# Minibinder swaps against a THAP4-like heme-binding beta-barrel

The target was a THAP4-like heme-binding beta-barrel domain-containing protein from Pseudomonadota, possibly a single domain of it.

Target sequence: MPIDPIPPALQALAPFVGTWHTTGTVVATSAPYTATDIYEWLPGRHFLLHRWDAAMPEGRSQGIEVIGADDSEGKGGHYTLRSFDDTGKEDTLRAVVDGKAVAFDGEEVRFRGAFNGDETEMSGTWSLQADGSQGWEPWMTVSLRRSA

Starting binder: EYVKGSRSFKVQLLLIKAAKEVKAEGKARGGPDEFTVAFEFRGNPASVRYVKDDDKEASLYITYKNDDGEDEKYLFQLYMPDN

Structure prediction before any mutation:
């Protein structure tokens, strides 16, 4: 079978592809965590599969996330993330990838981050929506370093 | 009795509030290896008790009185690796 091209709308996801060693910190407690994050194309390259395996302060966390084009109005760089974890929790986020900038948005959680210049690192902050519309509270900082 | 709630957004917000209250003058009671901070969350009483279990581990015991007047109790454990 010939190698499938990356659809133009999904080309901004290419820098994620690979295996990453992730380190992070829970902002409130300074508790560290680590993870392996793997991104790979599914057959046909219409979806990117993200697998995580994390050593969180409270124990091991594992799951998957499927990333596809957000078909609203033909905008490149906009994606839908659907995740499924080892507690049975499902979640949906919207993503925008613009140059090096990476943003994920949900109703109660968001991520803001960026790739470095050669796309060997991606770092950012997960935040939670504060009670009573008080804005966003930093929850976790993360740094992903490409390991393969 | 305590439920592991570290993946709950409510538990994470309670921890964030507790950390801010520790930094406020006069809010924490106890010593460096065991202290409690009490505060208000969503209009209801809450507290977090920190206990250093050993050089590599600590426990956070969270109590929150919900709108029904019932206590919700959560455990968040911290693992502190060498360096």
């Amino acid at each position: 079978m010939p190698i499938d091209p990356i659809p133009p709308a999904l080309q901004a996801l290419a820098p994620f592809v690979g295996t990453w060693h992730t380190t992070g910190t829970v902002v409130a407690t300074s508790a560290p965590y680590t993870a392996t994050d793997i991104y790979e194309w599914l057959p046909g390259r219409h979806f990117l599969l993200h697998r995580w395996d994390a050593a969180m302060p409270e124990g091991r966390s594992q799951g998957i996330e499927v990333i596809g084009a957000d078909d609203s109005e033909g905008k490149g760089g906009h994606y839908t993330l659907r995740s499924f974890d080892d507690t049975g929790k499902e979640d949906t986020l919207r993503a925008v990838v613009d140059g090096k900038a990476v943003a994920f948005d949900g109703e109660e959680v968001r991520f803001r981050g960026a790739f470095n210049g050669d796309e060997t690192e991606m770092s950012g902050t997960w935040s939670l929506q504060a009670d009573g519309s008080q804005g966003w509270e930093p929850w976790m900082t993360v740094s992903l370093r490409r390991s393969a | 009795e305590y439920v592991k709630g570290s993946r709950s957004f409510k538990v994470q917000l309670l921890l964030i509030k507790a950390a801010k209250e520790v930094k406020a003058e006069g809010k924490a009671r106890g010593g460096p290896d065991e202290f409690t901070v009490a505060f208000e969350f969503r209009g209801n009483p809450a507290s977090v008790r920190y206990v250093k279990d050993d050089d590599k581990e600590a426990s956070l015991y969270i109590t929150y009185k919900n709108d029904d007047g019932e206590d919700e109790k959560y455990l968040f454990q911290l693992y502190m690796p060498d360096n």

All structures and binding outcomes here were computed, and none were measured.

## Round 1: Arg7 to Tyr

Swapping binder Arg7 to Tyr yielded a design predicted to grip the target far less firmly than the baseline, at this point the starting binder. From its loop, the arginine had formed salt bridges with target Glu58 and Asp86, hydrogen-bonded to the backbone of Arg60 and rested against Ser61 and Thr87. The variant could not be placed reliably, plausibly because a neutral ring cannot pair with those acidic side chains.

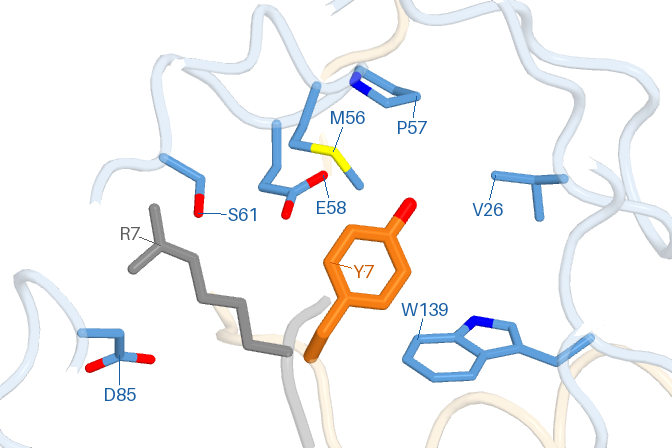
Arg7 to Tyr, overlaid on the earlier pose near target Glu58, Ser61 and Asp85, with the old side chain gray, the new one orange and target residues blue. Here and below, any dashes link polar atoms that lie close in one sampled model; the text goes by what most predictions agree on, which may be fewer bonds.

## Round 2: Leu60 to Tyr

Next came binder Leu60 to Tyr, which hurt predicted binding badly. This leucine, in the third strand, had no persistent contact with the target, yet the variant had no dependable binding position. Direct contacts did not explain the loss; the larger ring may have disturbed the binder's own packing.

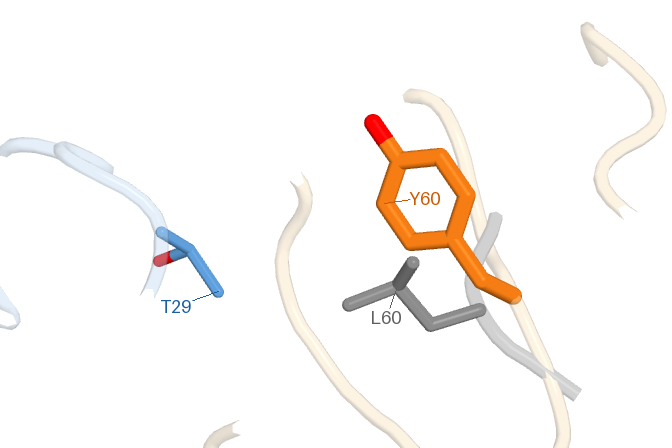
Leu60 to Tyr, overlaid on the earlier pose, with target Thr29.

## Round 3: Gln12 to Glu

On this prediction, binder Gln12 to Glu would make binding weaker. The glutamine, in the first helix, had lain against target Trp139 and hydrogen-bonded to it, whereas the variant's placement was uncertain. Glutamate has nearly the same shape but exchanges a neutral amide for a negative charge, which probably suited a site near target Glu58 poorly.

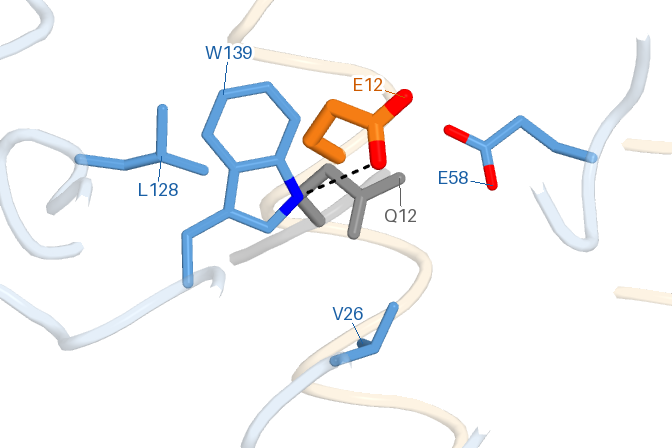
Gln12 to Glu, with target Val26, Glu58, Leu128 and Trp139.

## Round 4: Gln77 to Thr

Binder Gln77 to Thr gave a design expected to hold the target far more firmly. In the fourth strand, glutamine had only grazed target Pro57 and Glu58, and threonine just brushed Thr29. Elsewhere, binder Leu13 gained contact with target Gln129.

These small shifts hardly accounted for so large a gain. Threonine's branched side chain favors strands, so it may have steadied this part of the binder. The swap entered the baseline.

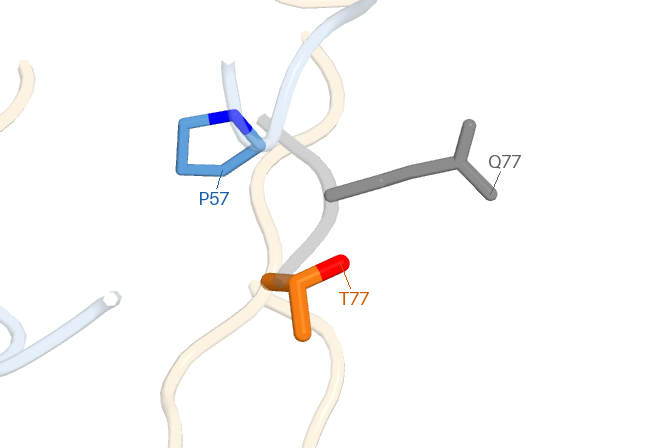
Gln77 to Thr, with target Pro57.

## Round 5: Asp71 to Leu

The next swap, binder Asp71 to Leu, helped modelled binding. Neither residue made lasting target contact from this fourth-strand position, but binder Leu15 now leaned on target Ala28, and binder Arg7 packed against target Glu58. The benefit was presumably indirect: aspartate is a poor strand former, and replacing it also removed a negative charge from a binder facing an acidic surface. Leu71 was carried forward alongside Thr77.

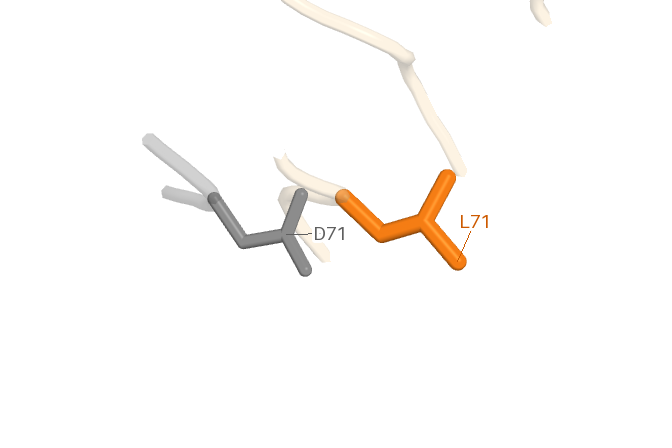
Asp71 to Leu, with no target residue close enough to be drawn.

## Round 6: Leu78 to Ser

By the prediction, binder Leu78 to Ser would make binding much weaker. The leucine, also in the fourth strand, had sat against Thr29 in a target loop, and the serine variant found no trustworthy pose. A small polar side chain probably could not replace the nonpolar surface that leucine offered there.

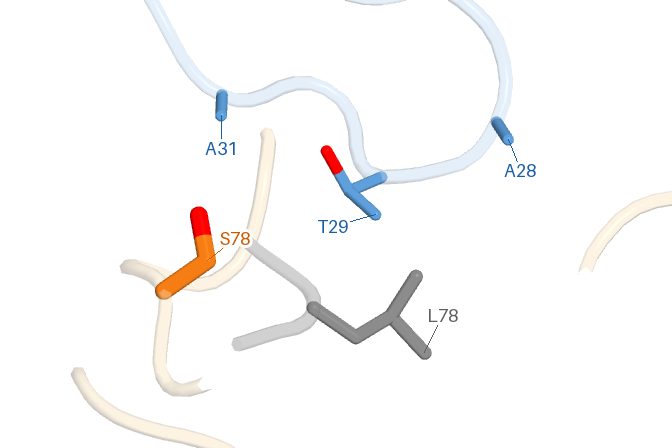
Leu78 to Ser, overlaid on the earlier pose, with target Ala28, Thr29 and Ala31.

## Round 7: Leu78 to Thr

Binder Leu78 to Thr produced a design with a far looser predicted grip than the baseline. Leucine's contact with target Thr29 again gave way to an uncertain placement. Threonine has a methyl group that serine lacks and suits a strand well, so the result suggested that this position needed leucine's reach and hydrophobic bulk.

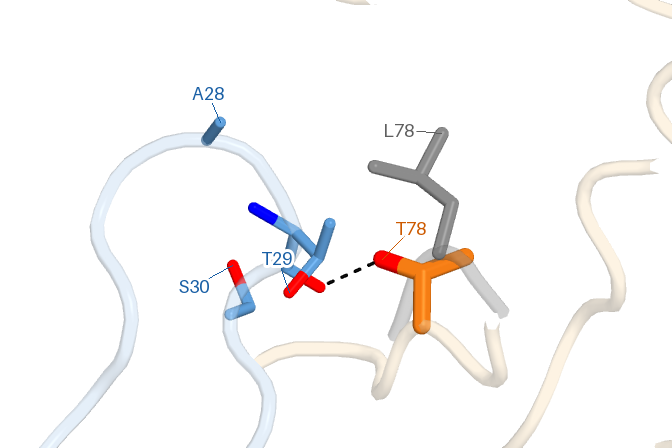
Leu78 to Thr, with target Ala28, Thr29 and Ser30.

## Round 8: Leu15 to Phe

Binder Leu15 to Phe came next, and it greatly hurt computed binding. From the first helix, leucine had touched target Ala28 and Thr29. Phenylalanine kept only Thr29, while binder Gln12 picked up a hydrogen bond to target Glu58. That modest exchange did not explain the size of the drop, though a rigid ring may have been too bulky beside the target loop.

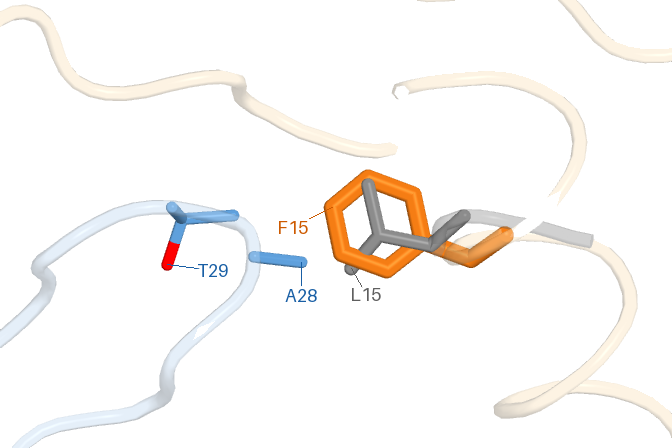
Leu15 to Phe, with target Ala28 and Thr29.

## Round 9: Leu15 to Ile

In the model, binder Leu15 to Ile left binding about the same. Isoleucine gave up target Ala28 and only skimmed Thr29, while neighboring binder Ile16 took up contact with Ala28. Together with round 8, this suggested that a leucine-sized side chain mattered more here than the exact contacts. The baseline kept Leu15.

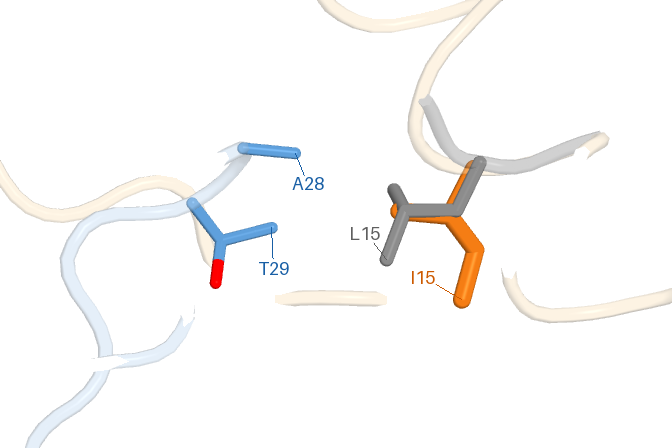
Leu15 to Ile, with target Ala28 and Thr29.

## Round 10: Ile16 to His

Binder Ile16 to His yielded a design predicted to hold the target much less firmly. The isoleucine, in the first helix, had rested against target Glu137, and with histidine the complex could not be modelled with confidence. Although glutamate ends in a charge, its stem is nonpolar, and an aliphatic side chain likely fitted along it better than a polar ring.

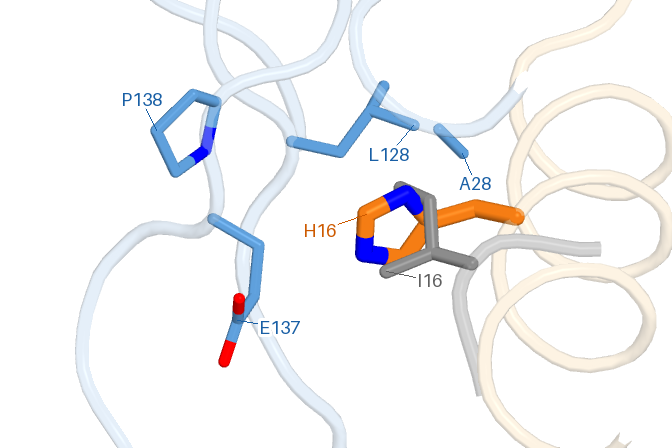
Ile16 to His, with target Ala28, Leu128, Glu137 and Pro138.

## Round 11: Phe9 to Pro

Then came binder Phe9 to Pro, which left predicted binding essentially unchanged. Phenylalanine had nestled among target Glu108, Val109, Leu128 and Trp139. Proline made only glancing contact with Glu108 and Leu128, and binder Leu15 lost touch with target Ala28.

The contacts did not explain this tolerance. Proline is often accepted near the start of a helix, where this residue sat, and the ring's packing apparently mattered less than it looked. Phe9 stayed in the baseline.

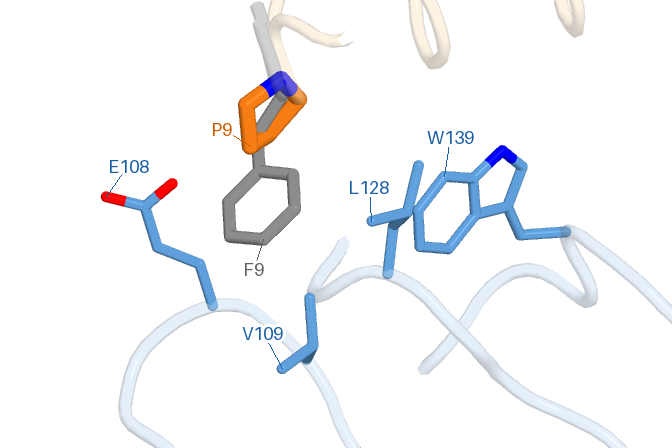
Phe9 to Pro, with target Glu108, Val109, Leu128 and Trp139.

## Round 12: Lys20 to Tyr

On this prediction, binder Lys20 to Tyr would weaken binding sharply. The lysine had reached from the first helix to form a salt bridge with target Glu137, and the tyrosine variant had no reliable pose. Losing that charge pairing was the likeliest cause, although the ring's bulk could also have contributed.

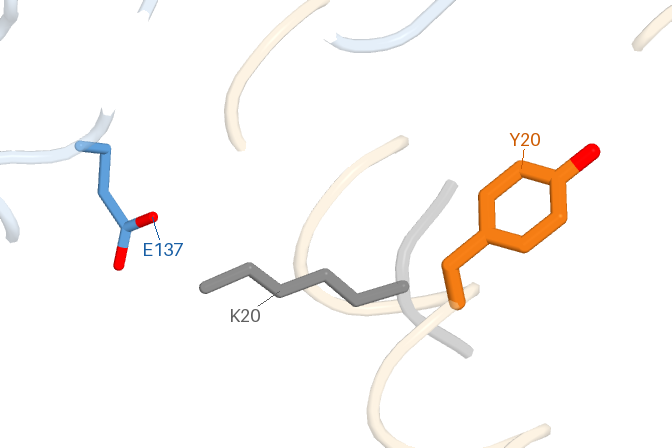
Lys20 to Tyr, overlaid on the earlier pose, with target Glu137.

## Round 13: Arg7 to Leu

Binder Arg7 to Leu gave a design expected to grip far less firmly. In the baseline, arginine formed a salt bridge with target Asp86, hydrogen-bonded to the Arg60 backbone and lay against Glu58, Ser61 and Thr87. The leucine variant's position was unresolved. An aromatic and an aliphatic replacement had now fared alike, which pointed to a need for arginine's charged, hydrogen-bonding tip.

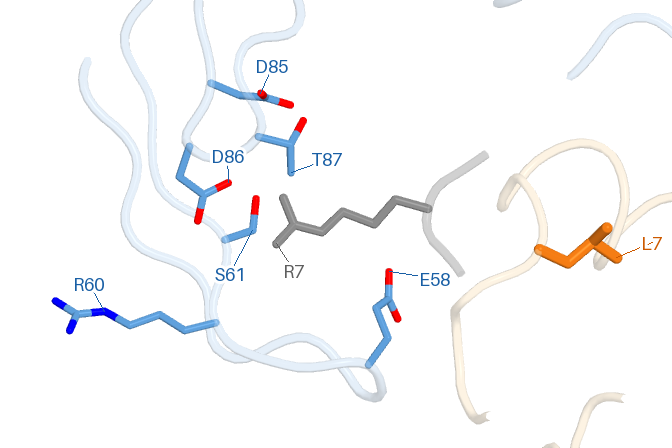
Arg7 to Leu, overlaid on the earlier pose, with target Glu58, Arg60, Ser61, Asp85, Asp86 and Thr87.

## Round 14: Phe41 to Asn

The following swap, binder Phe41 to Asn, severely hurt modelled binding. Phenylalanine, in the first strand, had only brushed target Asp131, yet the variant could not be placed with any certainty. So faint a contact was an unlikely explanation. The ring may have supported the fold or positioned adjacent binder Arg42, which formed a salt bridge with Asp131.

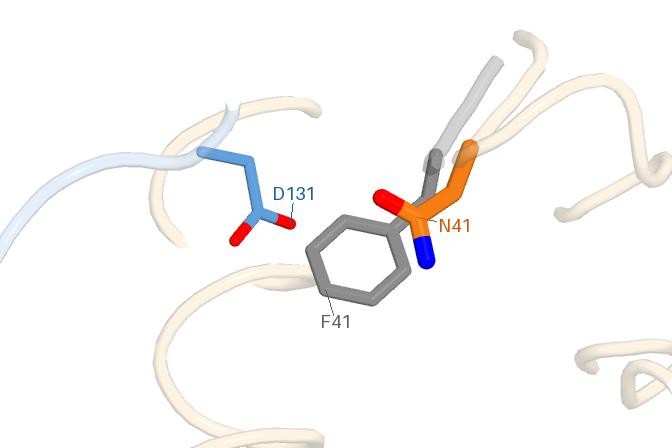
Phe41 to Asn, overlaid on the earlier pose, with target Asp131.

## Round 15: Leu78 to Glu

As computed, binder Leu78 to Glu would make binding far weaker. Leucine's fit against target Thr29 was replaced by no dependable arrangement. Glutamate is longer than serine or threonine, so length alone did not appear sufficient. The shared result of these polar replacements suggested a need for hydrophobic bulk.

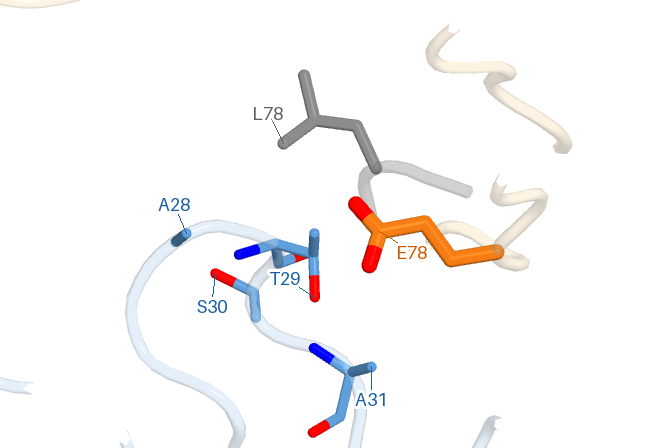
Leu78 to Glu, overlaid on the earlier pose, with target Ala28, Thr29, Ser30 and Ala31.

## Round 16: Ala19 to Val

Binder Ala19 to Val yielded a design predicted to grip the target more firmly. Both residues met target Ala28 from the first helix, while binder Leu15 lost its own contact with Ala28 after the swap. Valine's extra methyl groups probably filled the space against this small nonpolar residue more snugly. Val19 joined Leu71 and Thr77 in the baseline.

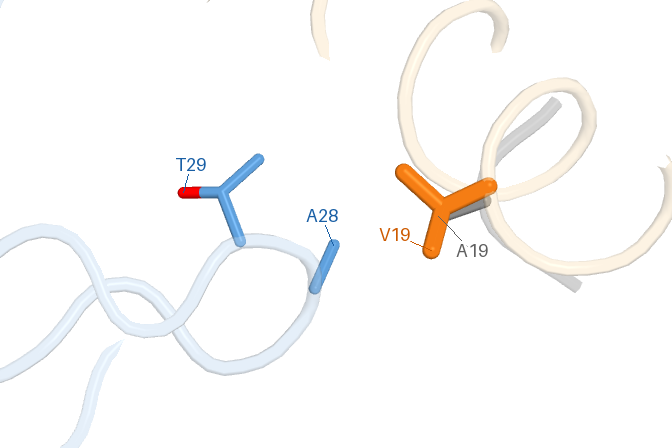
Ala19 to Val, with target Ala28 and Thr29.

## Round 17: Phe9 to Trp

Next was binder Phe9 to Trp, which made no real difference to expected binding. Tryptophan occupied the same patch of target Glu108, Val109, Leu128 and Trp139, and binder Arg7 gained a salt bridge with target Asp85. With proline also tolerated, side-chain size seemed to count for little here. The baseline retained Phe9.

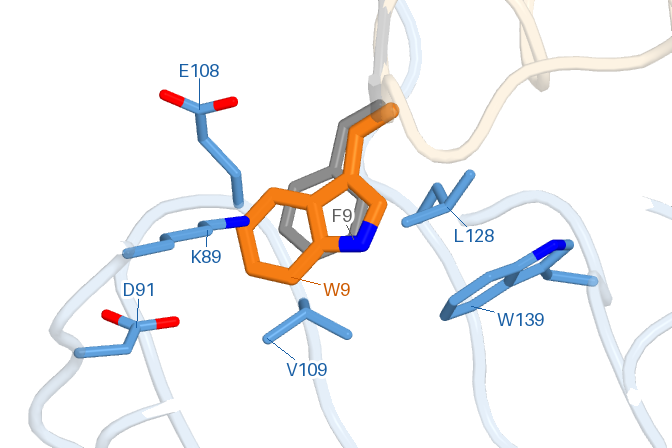
Phe9 to Trp, with target Glu108, Val109, Leu128 and Trp139.

## Round 18: Gln12 to Tyr

On this prediction, binder Gln12 to Tyr would make binding weaker. Tyrosine still lay against target Trp139 but hydrogen-bonded to Glu58 instead of to the tryptophan. Binder Arg7 again gained a salt bridge with target Asp85, which did not make up the difference. Since glutamate had also lost ground, the neutral amide and its bond to Trp139 seemed the better match, and Gln12 stayed.

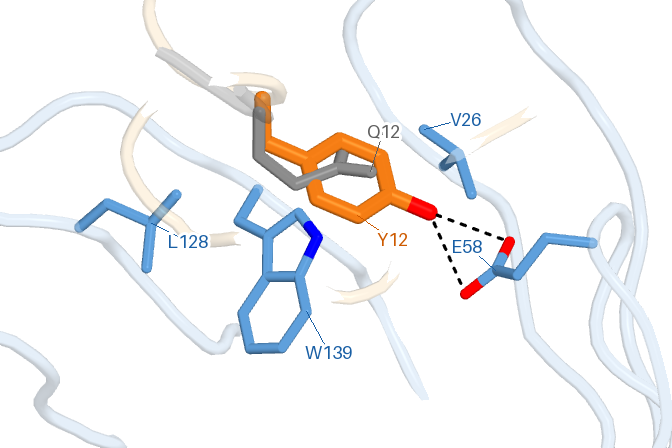
Gln12 to Tyr, with target Val26, Glu58, Leu128 and Trp139.

## The final design

The best design came from round 16 and combined Gln77 to Thr, Asp71 to Leu and Ala19 to Val. It was predicted to bind far better than the starting binder, with a confidently modelled interface.

Final binder: EYVKGSRSFKVQLLLIKAVKEVKAEGKARGGPDEFTVAFEFRGNPASVRYVKDDDKEASLYITYKNDDGELEKYLFTLYMPDN

In this model, binder Leu13 lay against target Leu128, Gln129 and Glu137. Binder Tyr79 made a backbone-to-backbone hydrogen bond with target Thr29 and rested along Ser30, Ala31 and Pro32, contacts that could not be credited to any single swap.

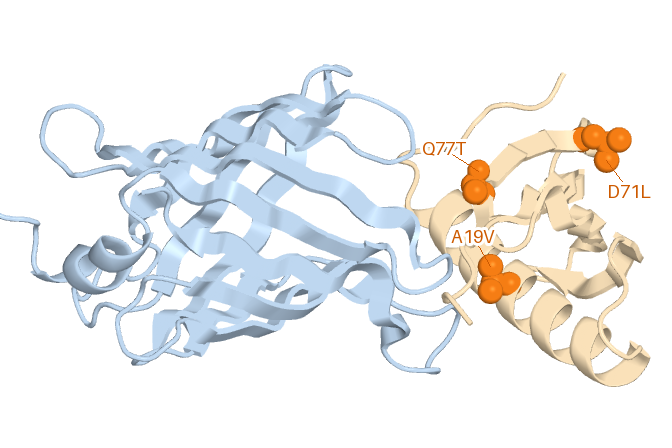
The whole final complex, with the target pale blue, the binder pale orange and the side chains that differ from the start as orange spheres.

## What this target wants from a binder

The predictions favored positive side chains facing the target's acidic residues: binder Arg7 at Glu58 and Asp86, and binder Lys20 at Glu137. Binder Arg42 paired similarly with target Asp131 but was never varied. Against target Trp139, they favored neutral glutamine at binder position 12 over glutamate or tyrosine.

Along the target's Ala28 and Thr29 loop, the models preferred moderate aliphatic side chains on the binder: leucine at 78, valine at 19, and leucine or isoleucine at 15. Binder Ile16 provided similar packing against target Glu137. Binder position 9 was permissive despite its broad contact, while Thr77 and Leu71 helped with little or no direct contact, perhaps by steadying their strand.

The binder changes to avoid, on these predictions, were uncharged replacements at 7 or 20, polar residues at 78, histidine at 16 and phenylalanine at 15. Leu60 and Phe41 were also best kept, since the swap tried at each was very costly even though neither had much contact with the target.